Q: What chemical problem does this site on a bacterial DUF6917 domain-containing protein pose for a binder?

A: Its strands and loops mix hydrophobic side chains with glutamates, histidines and exposed backbone. A binder has to cover the greasy patches while satisfying any polar groups it takes out of water. The structures and effects described here are all computed by a model, and none is measured.

Q: The target sequence is: METLRYSAKRHVEGQLVYVLHTRTDERWMHLEDVPSRALLAGEIHELALSINDDLKPTAGVRDVVYIGFFEITVAGIADVGDEVWAGDVHLGDLAGFDFVHMPNHLNVVLSTNQAATGAEMGFDVGTSIRFRTPEGSVLPNVGPRDA

The starting design, an 88-residue minibinder, is: SVRELISRVRTFLDKVRNSGDIDDIEEALEVIRILVKALEEELENDDNSDEDRKILFELMDELIWAAVDLIKSNGMSARDFREFVADV

The predicted pose of the binder on its target:
Amino acid sequence: METLRYSAKRHVEGQLVYVLHTRTDERWMHLEDVPSRALLAGEIHELALSINDDLKPTAGVRDVVYIGFFEITVAGIADVGDEVWAGDVHLGDLAGFDFVHMPNHLNVVLSTNQAATGAEMGFDVGTSIRFRTPEGSVLPNVGPRDA
Amino acid sequence: SVRELISRVRTFLDKVRNSGDIDDIEEALEVIRILVKALEEELENDDNSDEDRKILFELMDELIWAAVDLIKSNGMSARDFREFVADV
């Protein structure tokens, strides 16, 4: 059993290539049943926030606040629950991926407590985007819990 | 004027949304590029109201999403999108 795979993964890094300006409560996204995904250098994806602590794979999302499009510069694994940072700002935690625009790009959706658009945050093209394993991530027990 | 620009962008977006009116995807993407640049220039005008600035931002984002839809609908790649965004 690979109990240390999260601690050994490469963390995704990228940068904004287009800053978005709007929010909506009329967008319908569906977070795919995909809790983990490899992101490759050169890919461009859309980054959005939602104020909802219960978001997880398979959830529907109606209310989103857009950050921008970002290009991957360091390939790695993005896991639901990863912290996502723009520069020194913790934007939120990865909640899931919406595939409505595939194969062109993913919608990468973060859960957050306070949302602002990329423009309201004052981000620019080139702002770093970094995925990080949360501090205190606990390795799961081997197999199902104590049957 | 800002009213004329808003009307022009909305007319274009309505045309694209009705789908059967777009015969040349490269021409449509070029129009999007032109309109986004015009909106960016208008946003530099300090005389616009907060309400008009919000509309300009909304139209700019709608144009970018329309470009994504056009690219996707015509089997173009993520590289094509990256090149389009780099030119905007």

How do they meet?

A: Through binder helices 3 and 4, which cover target V17, Y18, I44 and F69 and reach the target's polar H21, T22, E46 and E71. Each mutant is compared with the parent sequence, meaning the best design so far. Substitutions are always in the binder.

Q: What happens with V36A in helix 2 and D61N in helix 3?

A: The pair is predicted to impair binding severely, leaving no reliable complex. V36 only grazes target Y18, whereas D61 rests against target L20, H21 and T22, hydrogen-bonding to the backbone and side chains of H21 and T22. Asparagine loses the charge and swaps an acceptor oxygen for a donor, making D61N the likelier cause.

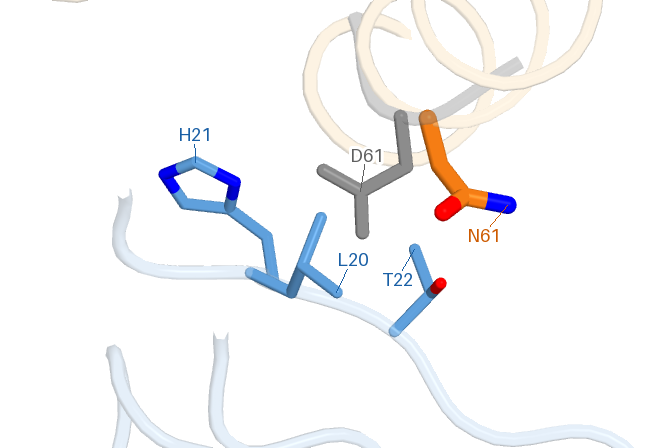
D61N laid onto the parent's pose near target L20, H21 and T22, with the old side chain gray, the new one orange and target residues blue. Dashes in these pictures mark polar contacts in a single prediction; only those that persist from model to model count as bonds in the text.

Q: And D69N in helix 3 with A78Q in helix 4?

A: Predicted affinity is essentially unchanged. Position 69 skims target H101 either way. A78 hardly reaches target N104, while glutamine lies against target E43 and I44 and hydrogen-bonds to the backbone of I44 and N104. These added contacts bring no net gain.

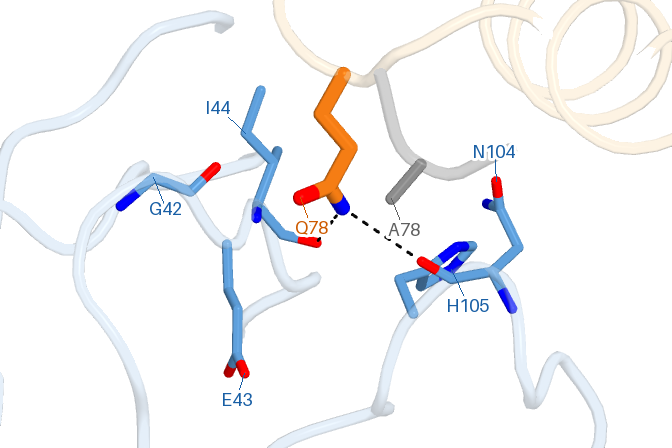
A78Q with target E43, I44 and N104.

Q: What about D61Y and W65E, both in helix 3?

A: This mutant comes out far behind in the prediction, with no dependable placement. Tyrosine is probably too bulky to reproduce the aspartate's hydrogen bonds. W65 touches target Y66 and hydrogen-bonds to target E46, so glutamate replaces a donor with a like charge beside that acid. Either substitution could be responsible.

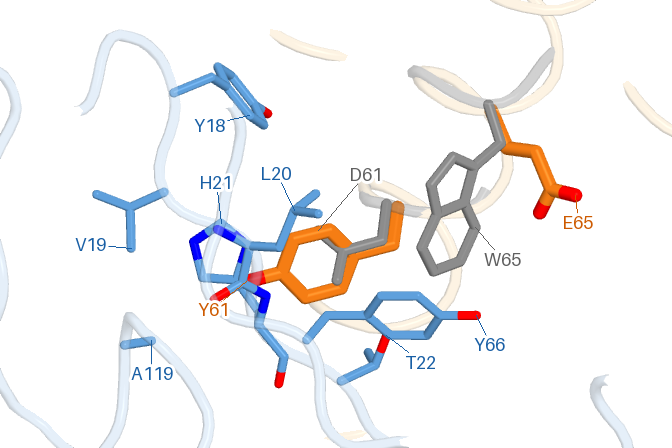
D61Y and W65E laid onto the parent's pose near target L20, H21, T22 and Y66.

Q: How does D61N fare with V88L, at the binder's C-terminus?

A: By the model, it is far less likely to bind, and no convincing complex forms. V88 only brushes target Y18. Two different peripheral partners now give the same result with D61N, which points to the aspartate's bonds with target H21 and T22.

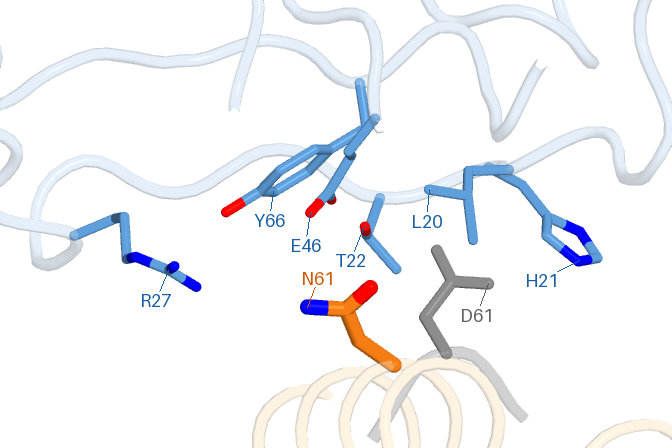
D61N with target L20, H21 and T22.

Q: What do F57N in helix 3 and R82K in helix 4 do?

A: They are predicted to improve binding, and the mutant becomes the parent sequence. N57 keeps the contact with target H21, perhaps suiting that polar edge better than phenylalanine. K82 retains arginine's salt bridge to target E71 and its contact with I44, and also lies against E71. Binder W65 replaces E58 against target T22. Neither substitution can be credited alone.

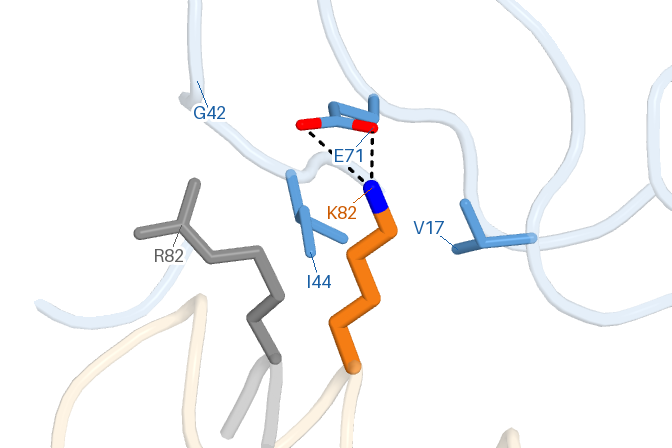
R82K with target V17, I44 and E71.

Q: And K72G in helix 3 with A78D in helix 4?

A: This mutant comes out ahead in the prediction and is the new parent sequence. Glycine gives up lysine's packing against target H101 and N104, barely reaching N104. Aspartate keeps alanine's contact with target I44, adds E43 and hydrogen-bonds to the I44 backbone. A short acceptor may fit there, but glutamine also bonded to that backbone without a gain, so removing the lysine may matter too.

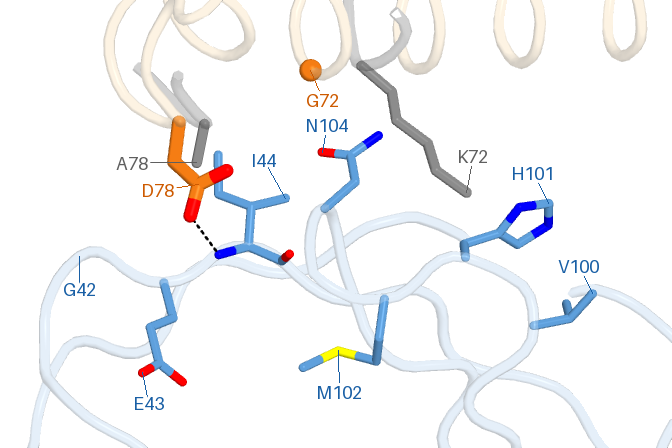
A78D and K72G with target E43, I44, H101 and N104.

Q: What follows from D61Q and I64L in helix 3?

A: Predicted affinity is much lower, and the model cannot place the binder with confidence. Glutamine is neutral and longer than aspartate, so it probably misses the bonds to target H21 and T22. Leucine reshapes the side chain that touches target Y18, which could contribute.

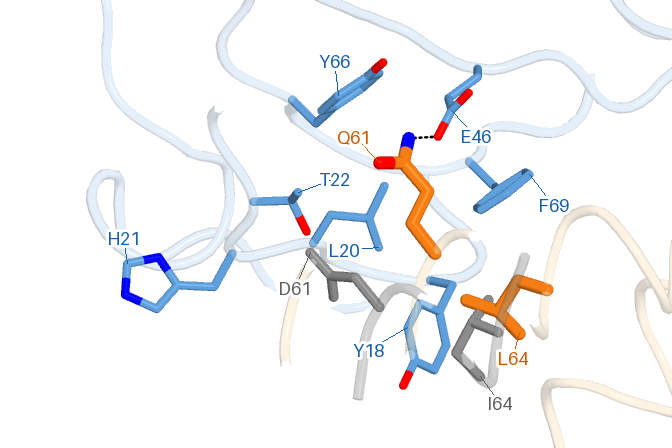
D61Q and I64L with target Y18, L20, H21 and T22.

Q: What about E58Q with D61N, a helical turn apart?

A: The mutant falls far behind in the prediction, without a trustworthy complex. In the parent sequence both acids touch target T22, but only D61 hydrogen-bonds there. Amides preserve their size, which suggests that shape alone is insufficient.

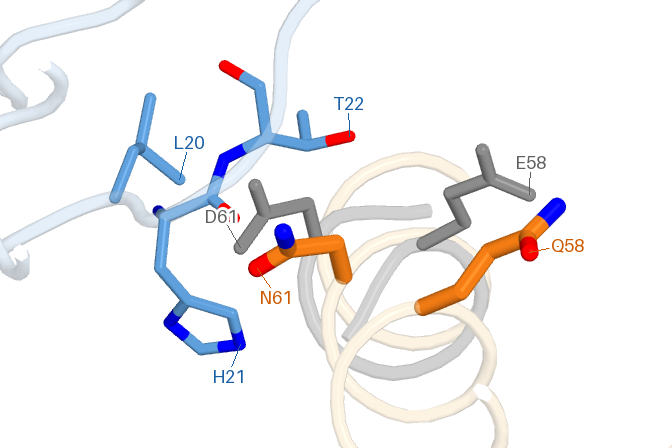
D61N and E58Q with target L20, H21 and T22.

Q: How do E58L in helix 3 and D78E in helix 4 compare?

A: They are predicted to impair binding. Leucine still touches target T22. E78 keeps target E43 but loses I44 and its backbone hydrogen bond, plausibly because the extra methylene misplaces the carboxylate. Helix 3 contacts also shift: binder N57 and D61 gain hydrogen bonds to target H21 and Y18, while M60 leaves H21. The cause may be shared.

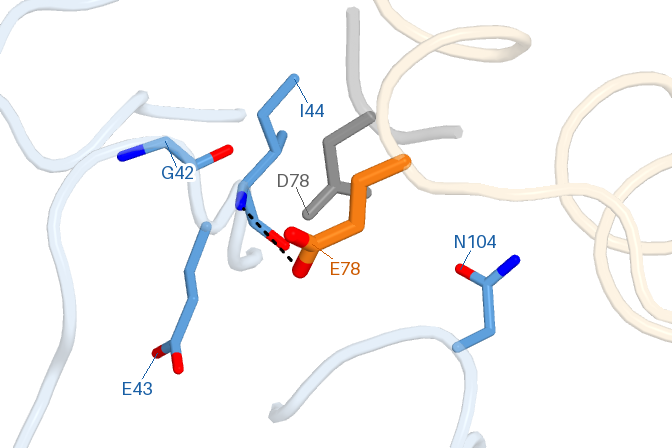
D78E with target E43, I44 and N104.

Q: And E58Q in helix 3 with the terminal V88T?

A: The prediction is about level with the parent sequence. Q58 touches target T22 as glutamate does, and T88 remains at the fringe of target Y18. Since E58Q is tolerated here, D61N is the probable cause of the loss when those two are combined.

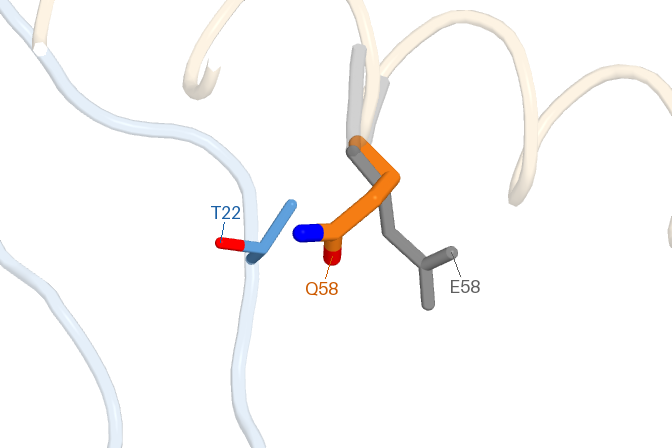
E58Q with target T22.

Q: What is the effect of N57Q and D61T in helix 3?

A: Binding is far less likely by the model, which finds no credible arrangement. N57Q lengthens a side chain resting on target H21. The larger chemical change is threonine, whose short, branched, neutral side chain is unlikely to reproduce the carboxylate's bonds to target H21 and T22.

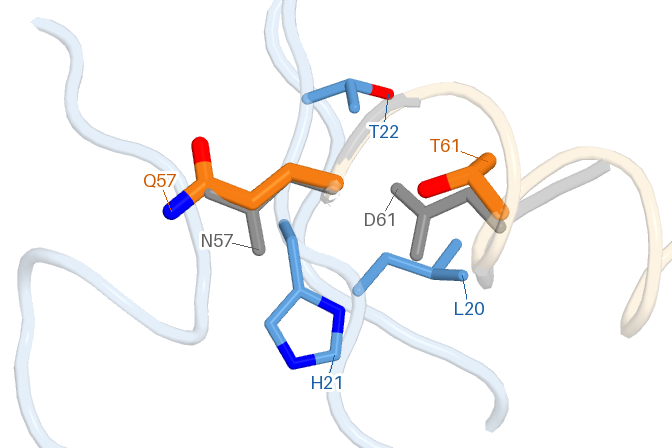
D61T and N57Q laid onto the parent's pose near target L20, H21 and T22.

Q: What about V36F in helix 2 with the terminal V88I?

A: Predicted affinity hardly moves. Both valines graze target Y18; F36 now packs against it, while I88 makes no lasting contact. Binder I64 gains target F69 and M60 loses H21, among other shifts. More aromatic contact at this edge yields no evident net benefit.

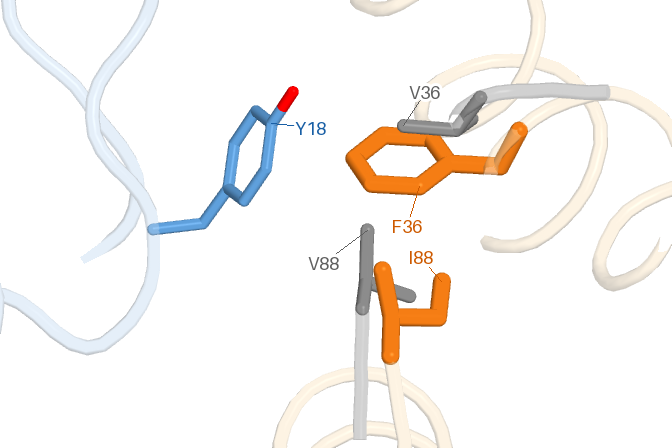
V36F and V88I with target Y18.

Q: And M60E with D69S, both in helix 3?

A: The mutant comes out neither ahead nor behind in the prediction. Position 60 trades packing on target H21 for a hydrogen bond to Y18, possibly an even exchange. Position 69 stays marginal, skimming target N104 instead of H101.

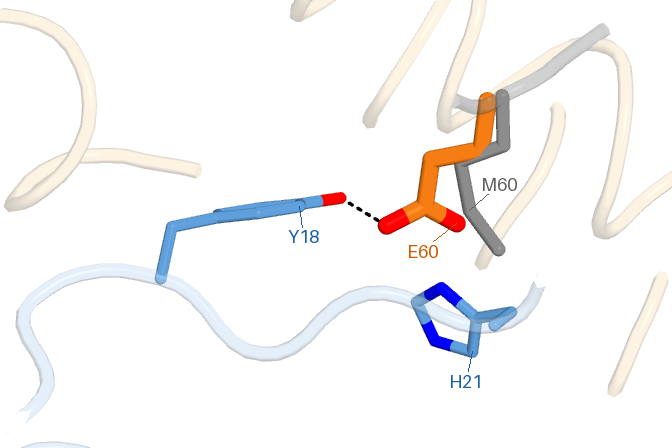
M60E with target Y18 and H21.

Q: What do W65N in helix 3 and K82R in helix 4 do?

A: They are predicted to impair binding greatly. W65 covers target L20, Y66 and F69 and hydrogen-bonds to E46, whereas asparagine scarcely reaches E46 and F69. R82 keeps the salt bridge to target E71 and packs against V17 rather than E71. Arginine is also present in the starting design, so losing the tryptophan probably accounts for most of the drop.

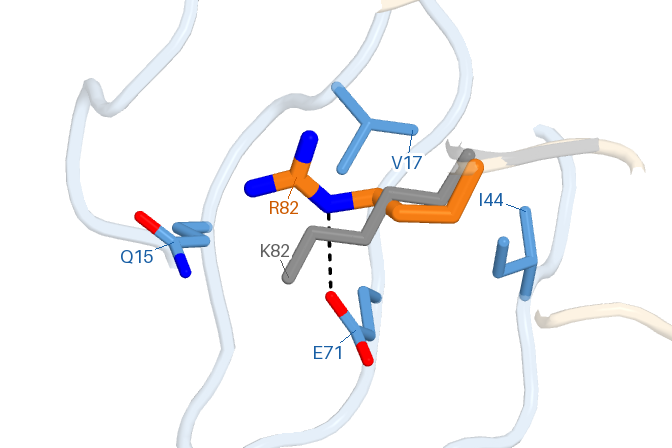
K82R with target V17, I44 and E71.

Q: How about E40K in helix 2 and S73K in helix 3?

A: Predicted affinity is higher, and this mutant becomes the parent sequence. Neither position touches the target consistently, before or after, and the only contact change is binder E58 leaving target T22. The contacts do not explain the gain.

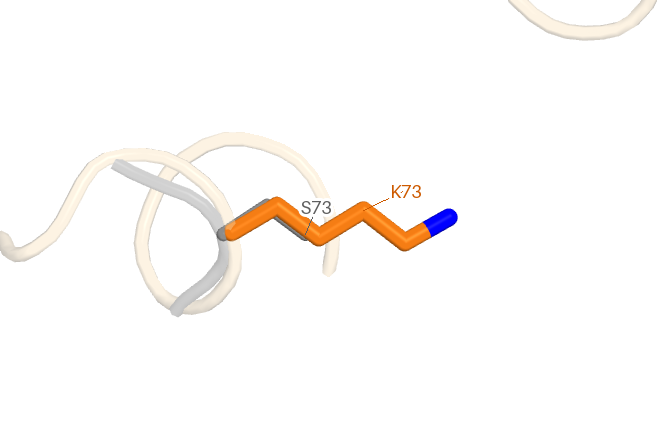
S73K, with no target residue close enough to be drawn.

Q: And D69L in helix 3 with K82L in helix 4?

A: This mutant is less likely to bind, by the model. Position 69 goes from grazing target N104 to packing on H101. L82 keeps target V17 and gains I44 but cannot form the salt bridge to E71, and binder M60 loses target H21. The extra hydrophobic contact apparently does not repay the lost charge pair, though D69L may contribute.

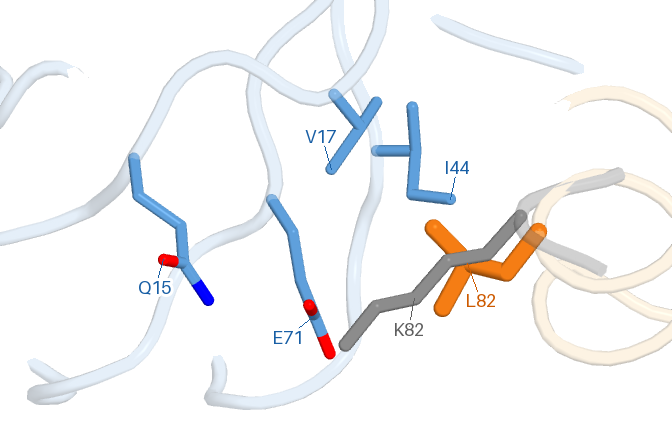
K82L with target V17, I44 and E71.

Q: What happens with W65H in helix 3 and V85L in helix 4?

A: The pair comes out behind in the prediction. Histidine keeps the hydrogen bond to target E46 and the contact with Y66, but loses L20, T22 and F69, suggesting that the broad indole ring matters as well as its donor. L85 keeps target Y18 and swaps V17 for F69. Binder D78 also loses its bond to the target I44 backbone, so several changes could contribute.

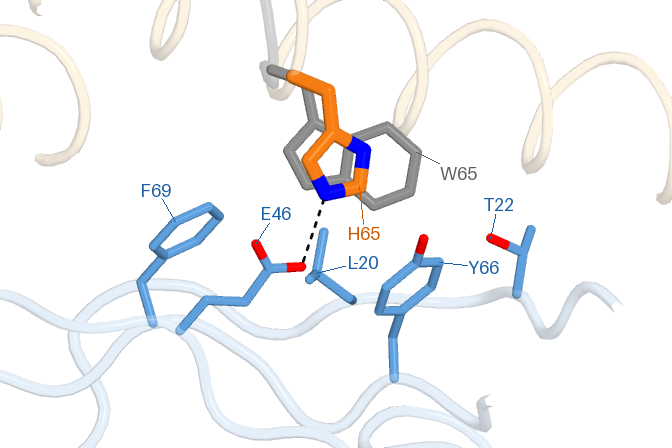
W65H with target L20, T22, E46, Y66 and F69.

Q: What about D61N in helix 3 with F81L in helix 4?

A: Predicted affinity is far lower, with no reliable complex. Leucine shrinks the side chain covering target I44 and F69. Its own effect cannot be read, because every mutant carrying D61N loses a dependable fit, presumably through disrupted bonds to target H21 and T22.

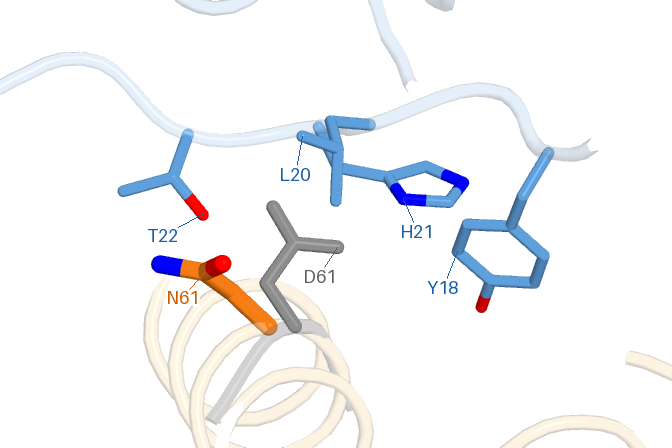
D61N laid onto the parent's pose near target Y18, L20, H21 and T22.

Q: Which design is best overall?

A: The one carrying E40K, F57N, K72G, S73K, A78D and R82K. It comes out far ahead of the start in the prediction, with a confidently modelled interface.

Its sequence is: SVRELISRVRTFLDKVRNSGDIDDIEEALEVIRILVKALKEELENDDNSDEDRKILNELMDELIWAAVDLIGKNGMSDRDFKEFVADV

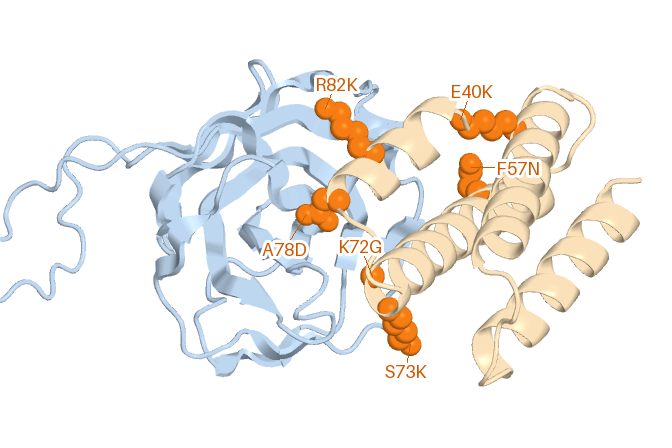
The whole final complex, with the target pale blue, the binder pale orange and side chains that differ from the start as orange spheres.

Q: What does this target want from a binder?

A: Above all, the predictions favor aspartate at binder position 61, bonding to target H21 and T22. Every mutant with asparagine, glutamine, threonine or tyrosine there loses a reliable complex, although each carries a second substitution. They also favor tryptophan at 65, which both covers target L20, Y66 and F69 and donates a hydrogen bond to E46.

On helix 4, they favor a positive side chain at 82 for target E71 and a short acceptor at 78 for the target I44 backbone. Binder I64, V68, F81 and V85 supply hydrophobic cover for target V17, Y18, I44 and F69, though their individual requirements are less certain. Positions 36, 58, 60, 69 and 88 each tolerate some change.

The predictions argue against replacing D61, shrinking W65, lengthening D78 to glutamate or trading the charge at 82 for a hydrophobic side chain. Extra contacts at the rim are not, by themselves, a sign of better predicted binding.